The surface this nanobody covers is mostly helical, with charged and hydrophobic side chains lying side by side and a neighboring loop that presents a tyrosine and a lysine. It belongs to a sporulation initiation factor Spo0A domain protein from Thomasclavelia, and the sequence here may be just one domain of it. All the structures and binding effects that follow are computed, and none has been measured.

The target sequence: MNREFSIVILPKDQMIEKNSRDKNIFIMKRLYEIFLSIGAPNHLNGFGYLVSAIKRSCSDIEILTEITKELYPSVAREYSTTSSRVEQSIRHIIKVIWSNGNLVELEKMFGYRAKHRPCNSEFISMVTDRLLSEYKIYNE

The starting nanobody: QLQLVESGGGLVQAGGSMRLSCAASGSISAYNMGWHRQAPGKQRELVAAIGIHSTHYDDSVKGRFTISRDNTKNTVYLQMNSLKVEDTAVYYCARYSPFDGGKAYWGQGTQVTVSS

Structure prediction before any mutation:
Amino acid sequence: MNREFSIVILPKDQMIEKNSRDKNIFIMKRLYEIFLSIGAPNHLNGFGYLVSAIKRSCSDIEILTEITKELYPSVAREYSTTSSRVEQSIRHIIKVIWSNGNLVELEKMFGYRAKHRPCNSEFISMVTDRLLSEYKIYNE
Amino acid sequence: QLQLVESGGGLVQAGGSMRLSCAASGSISAYNMGWHRQAPGKQRELVAAIGIHSTHYDDSVKGRFTISRDNTKNTVYLQMNSLKVEDTAVYYCARYSPFDGGKAYWGQGTQVTVSS
């Protein structure tokens, strides 16, 4: 059994490290809950790729300015696949969500009714902003 | 309760520019914000949204309008350039709630009228 007794009273540096771990746990829990609510099919390869992409964006927001050069290759390395397959699989799951998913829950997630199916970067950015907003409010 | 107060609207000639402001009575730094507009007889439509790290624009305003925020002043802006008669509408500021899913807090609106 893993012991975690060092968390109770920590130096500032260890508190910063603990806060980063707590952020990851919060983000991942909320991301899976959101994907369940909007009807994201968890059997598609794009599900894992999209989750990894959003997690990475929440951890390093600047990666969103380098989607093709950094984000897709990072996900591809994690899954032992290619950047092209990551991009295509993410595009496919977004299409399935838009066609068969819960459009009411999608509107709730965005806060407004989207006129068109978002591209990969738009979808990843919107979910990332939603999760970071939730985290900031949670920690207030 | 949160209050949003829009200002800066008025009458402007086509091709002109106008800047709208939205002052919030509370912190906006953790929230996605937006501008919507409603022309007479039409449904309210999104104009632009701004998140913590991203922006989104309706196709009809891309390249002409710019949304921005100043979290220290709890204020959101909409810079409108190259205005067209079809931009005439009441413009509403919104703060989106991440926990109510789609529910937003709305201002009372500011009229923008673009004359030819």

Residues are numbered sequentially along each chain, without an antibody numbering scheme. The binder's three variable loops, CDR1, CDR2 and CDR3, gather along the target helix carrying D129 through I137, while CDR2 and the framework also reach the target loop carrying Y112 and K115. This nanobody is the first working design.

What does S97P do in CDR3, where the serine has no steady contact with the target? Predicted affinity decreases, and the candidate is set aside. The proline finds no steady partner either. Binder P98 stops packing against target R130, and binder D100 gains a salt bridge to R130 but also sits near the like-charged target E105. The stiffer backbone may rearrange this version of the loop unhelpfully.

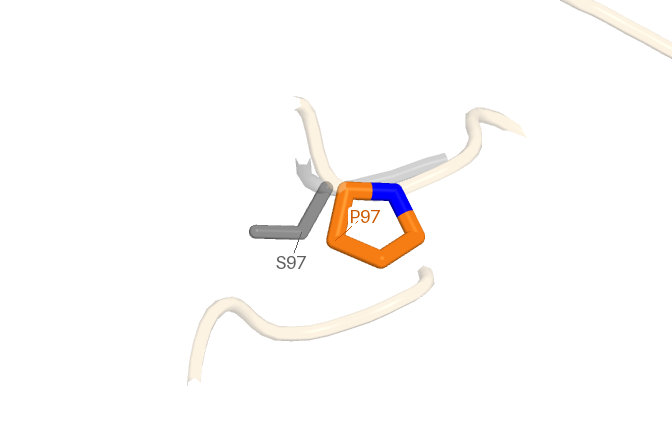
S97P, with the old side chain gray and the new one orange; target residues, blue in these close-ups, are too distant to appear here. Only one of the repeated predictions is pictured each time, with dashes for its possible hydrogen bonds; the text goes by what most predictions agree on, which may be fewer bonds.

How about S54D, at a CDR2 serine that hydrogen bonds to target D129 through both backbone and side chain? The calculation strongly disfavors it, so serine stays. No reliable pose emerges, but a likely explanation is repulsion between the new carboxylate and that of D129.

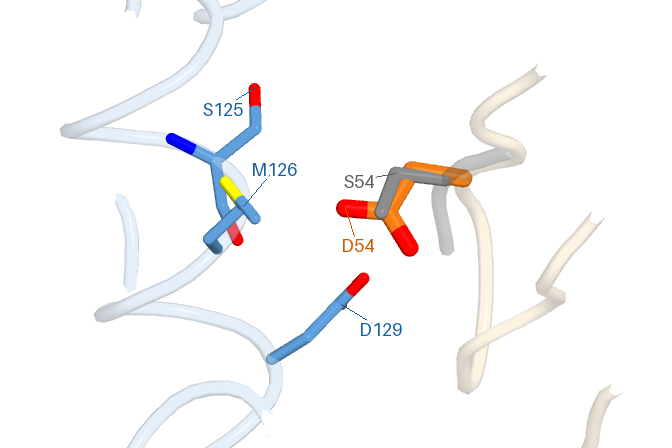
S54D laid onto the earlier design's pose, beside target S125, M126 and D129.

What happens when S29E, A30E, Y31I and H56Y arrive together? In CDR1, the backbones of S29 and A30 bond to target K136 and S133 respectively, A30 rests against K136 and I137, and Y31 also meets I137. In CDR2, H56 lies against target Y112. The predicted effect is strongly negative, and none is kept. The binder cannot be placed with confidence, and the loss cannot be assigned to any one replacement.

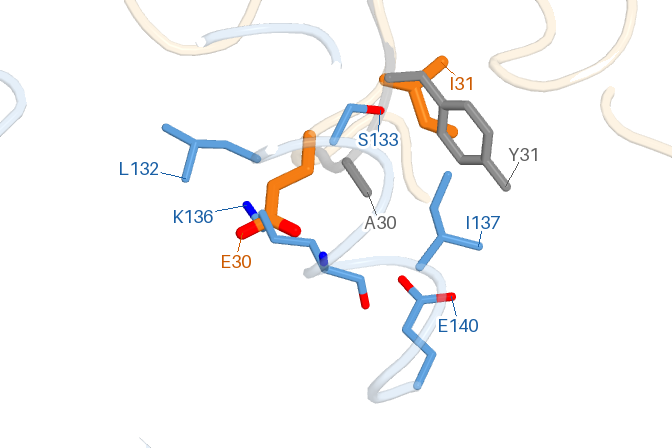
A30E and Y31I overlaid on the earlier pose, with target S133, K136, I137 and E140.

Is there room for G51N, at a CDR2 glycine that only grazes target D129? This candidate is disfavored by the calculation, and glycine remains. Its pose is uncertain. Glycine fits tight spaces and allows unusual backbone angles, and either property could matter here.

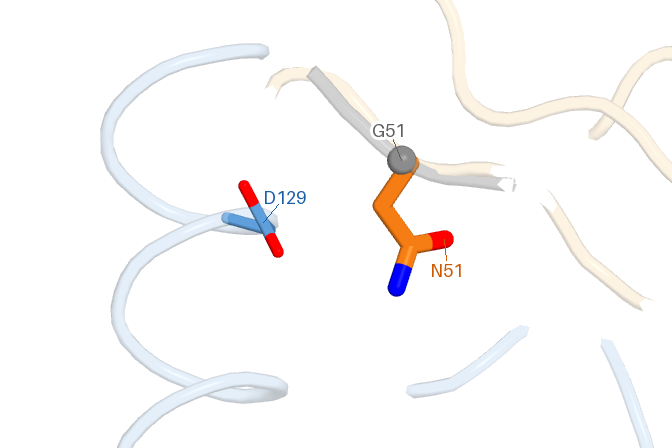
G51N next to target D129.

What of Y31I paired with S54T, changing the ring that rests on target I137 and the serine that bonds to target D129? Predicted affinity decreases sharply, leaving the working design as it is. There is no dependable pose to inspect. Y31I has now appeared in two poor candidates, which casts suspicion on it without separating its effect from the others.

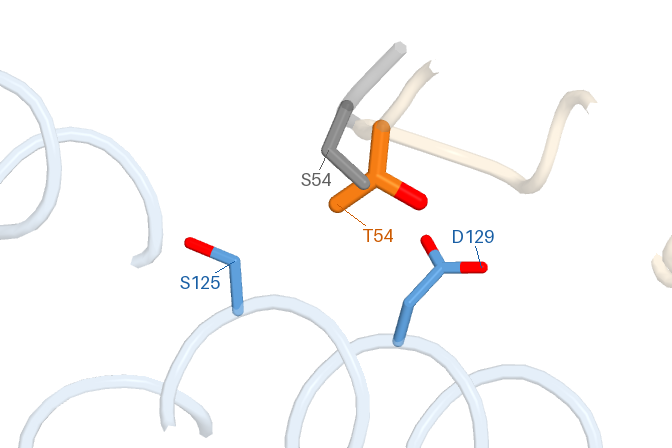
S54T with target S125 and D129.

Does G101A matter, at a CDR3 glycine that just brushes target K108? Predicted affinity is essentially unchanged, and glycine is retained. The added methyl group packs against K108, while binder P98 loses its packing on target R130, so the two changes may offset each other.

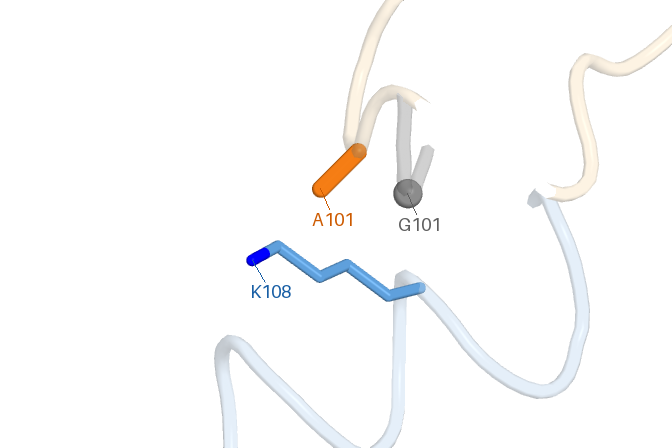
G101A beside target K108.

And A30S, where the alanine lies against target K136 and I137 and its backbone bonds to S133? The predicted effect is positive, and this becomes the working design. Serine preserves those contacts and adds a hydrogen bond to target E140. Its hydroxyl plausibly supplies the gain while staying small enough for the site.

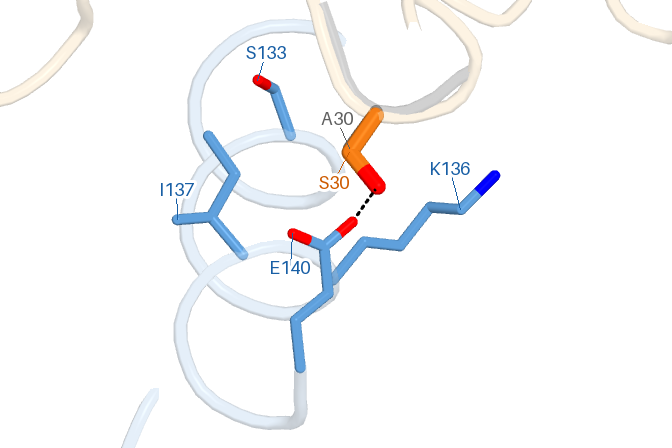
A30S among target S133, K136, I137 and E140.

What follows from combining S30A, N32T, I52L and S54Y? Binder S30 has its new bond to target E140, and N32 lightly touches target D129, R130 and S133. Binder I52 packs against target L132, S133 and K136, while S54 bonds to target D129. Predicted affinity increases, and all four replacements are carried forward.

Binder Y54 trades the serine's hydrogen bonds for packing across target S125, M126 and D129. Binder L52 stays against L132 and S133 and gains a backbone bond to D129, while T32 only skims D129. Elsewhere, binder D59 bonds to target H116, and CDR1 loses its hydrogen bonds to E140 and K136. Broader CDR2 packing may outweigh the losses, though this candidate cannot show which replacement is responsible.

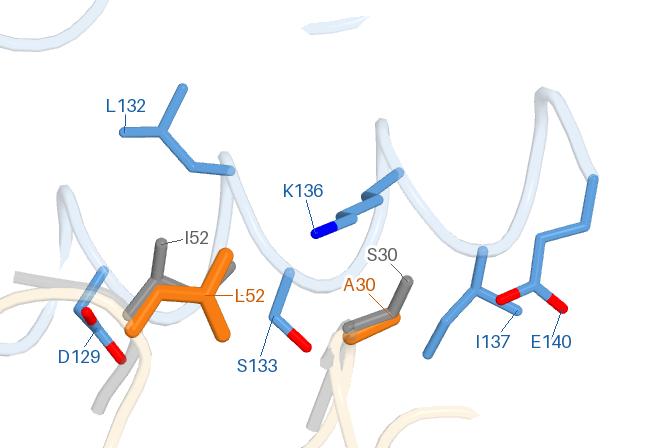
S30A and I52L, with target D129, L132, S133, K136 and E140.

How do S29G, G51K, D58N and F99V fare as a group? Binder S29 and G51 have only glancing contact with target K136 and D129 respectively, D58 forms a salt bridge with target K115, and F99 leans on target E134 and I137. The set is heavily disfavored by the calculation and is dropped. With no trustworthy pose, crowding at position 51 and loss of the salt bridge are only possible explanations.

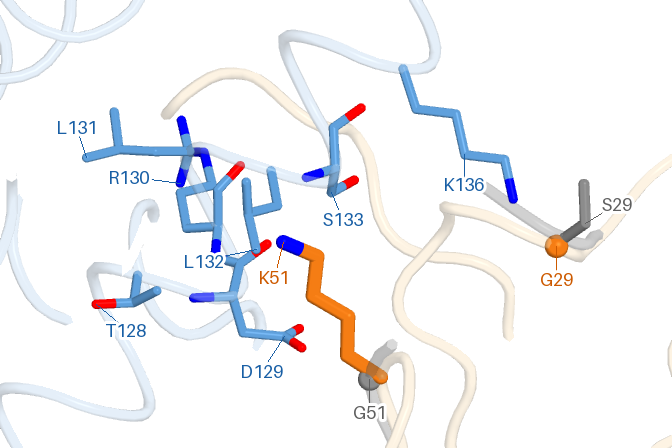
G51K and S29G laid onto the earlier pose, with target residues T128 through S133 and K136.

What does Y54I change, given that the tyrosine covers target S125, M126 and D129? It is favored by the calculation and joins the working design. Isoleucine packs against the same residues, so the contacts alone do not explain the gain. A compact aliphatic side chain may fit beside the methionine better than a large ring does.

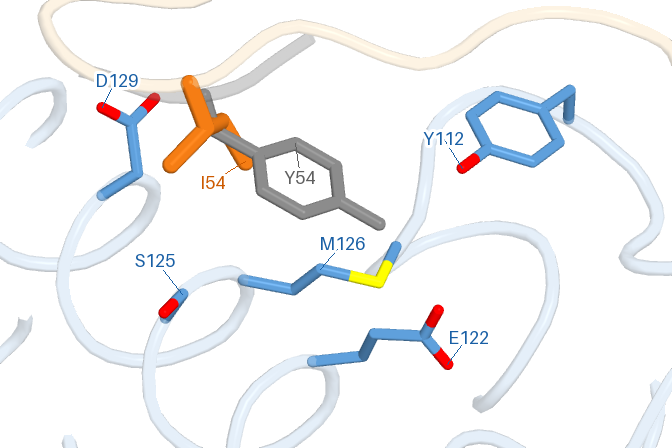
Y54I with target Y112, E122, S125, M126 and D129.

Can G101D make a difference, putting an acid where glycine grazes target K108? The predicted effect is about neutral, and glycine stays. Aspartate also makes only marginal contact with the lysine, and no salt bridge appears. Nearby opposite charges need not pair, especially if water can surround both.

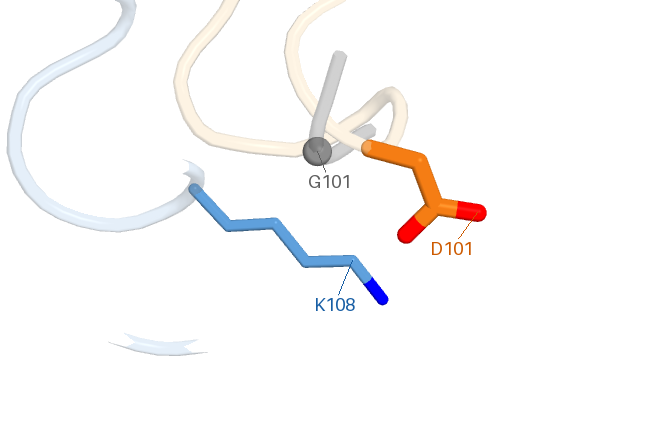
G101D near target K108.

What about two tyrosines, A30Y and L52Y? Binder A30 nestles against target K136 and I137, and L52 against target L132 and S133. Predicted affinity decreases steeply, so neither is adopted. Both positions keep their backbone hydrogen bonds, but the pose shifts: Y30 packs on K136 and E140, leaving I137, and Y52 extends to K136. The added bulk may push the binder out of its preferred seat.

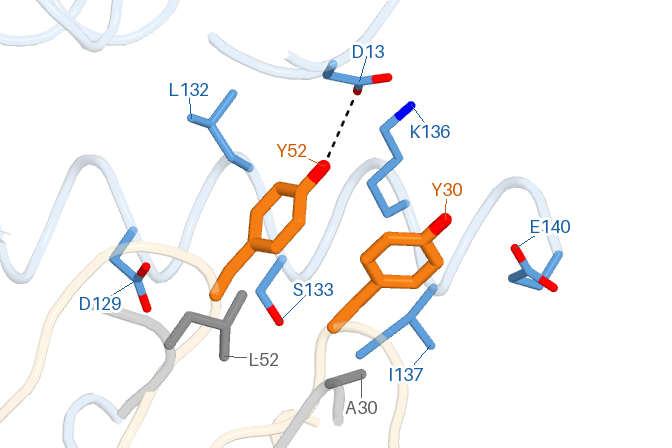
L52Y and A30Y, with target D129, L132, S133, K136, I137 and E140.

How does S97P behave alongside F99L? Binder S97 still lacks a steady partner, and F99 lies against target E134 and I137. The calculation favors the pair, and both enter the working design.

Binder L99 now packs among target I34, M109, R130 and E134, and its backbone bonds to E134. Binder P97 makes a backbone bond to R130, while P98 gives up its own bond and packing there. Since S97P alone is disfavored in the starting design, either leucine supplies the gain or proline becomes useful in its new context. F99L is not tried alone, so both readings stay open.

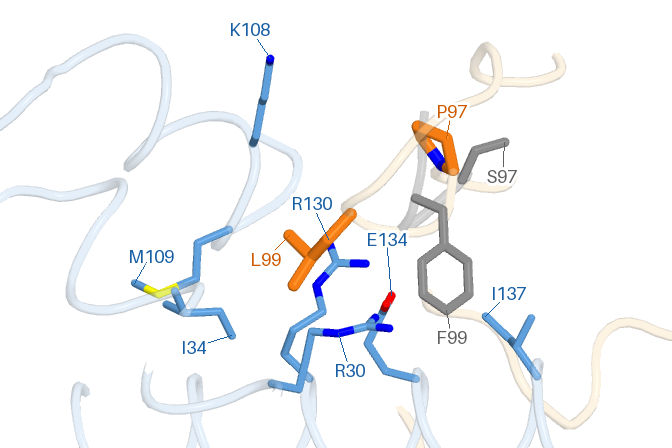
F99L and S97P, with target I34, M109, R130, E134 and I137.

What if T32N restores the original asparagine, where threonine only skims target D129 and S133? The predicted effect is large and negative, and threonine is kept. Asparagine lightly touches those residues and R130. Binder Y96 loses its packing on target G111, although H56 gains a bond to target Y112 and L99 reaches target K108. These shifts do not readily explain so large a drop, and threonine may instead help shape the binder's loops.

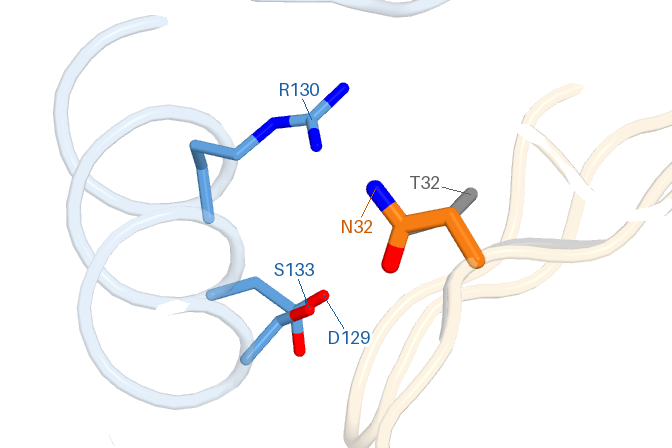
T32N beside target D129, R130 and S133.

Where does reworking CDR2 with L52F, H53T, I54Y and D58P lead? Binder L52 packs against target L132 and S133, H53 against target I61, and both backbones bond to D129. Binder I54 covers target S125, M126 and D129, and D58 pairs with target K115. Predicted affinity decreases greatly, and the working design stands. The calculation settles on no convincing pose. Tyrosine is already less favored than isoleucine at position 54, and proline removes the charge that pairs with K115, so several costs may add up.

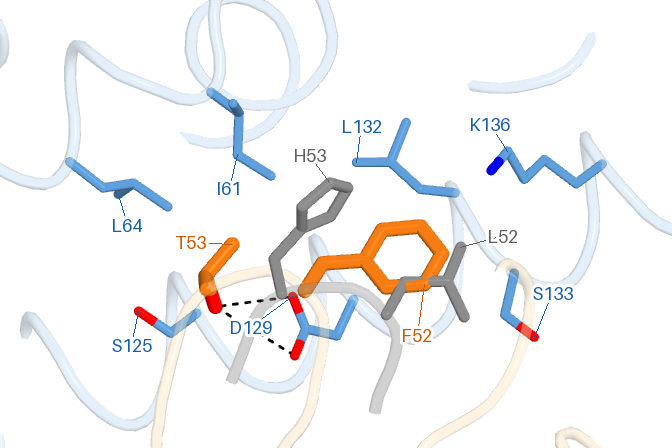
L52F and H53T, with target I61, D129, L132 and S133.

The best design overall carries N32T, I52L, S54I, S97P and F99L. Its predicted affinity is far above that of the starting nanobody, and its interface is modelled with confidence.

Its sequence: QLQLVESGGGLVQAGGSMRLSCAASGSISAYTMGWHRQAPGKQRELVAAIGLHITHYDDSVKGRFTISRDNTKNTVYLQMNSLKVEDTAVYYCARYPPLDGGKAYWGQGTQVTVSS

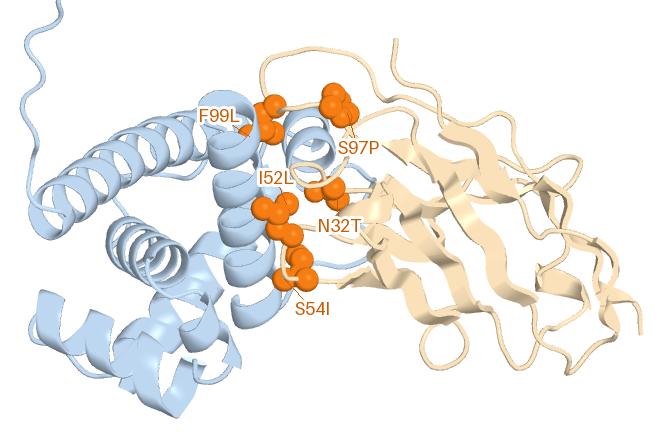
The whole final complex, with the target pale blue, the binder pale orange and the side chains that differ from the start as orange spheres.

Against this target, the predictions favor a CDR2 that holds target D129 through backbone hydrogen bonds and packs around it: leucine at binder position 52, histidine at 53 and a compact hydrophobic side chain, isoleucine, at 54. In CDR3 they favor P97 together with L99, whose side chain reaches target I34 and M109. In CDR1 they strongly prefer threonine to asparagine at 32, despite its slight contact. A small residue appears to suit position 30, where the best design has alanine although serine is favored in the one direct comparison.

The best design also keeps binder Y31 on target I137, binder L46, A49 and H56 around target Y112, and the salt bridge from binder D58 to target K115, though none of these is tested alone. Position 101 accepts alanine or aspartate with no clear predicted gain. The predictions argue against an acid at 54, against replacing glycine at 51 with the larger residues tried, and against placing bulky rings at 30 and 52 together.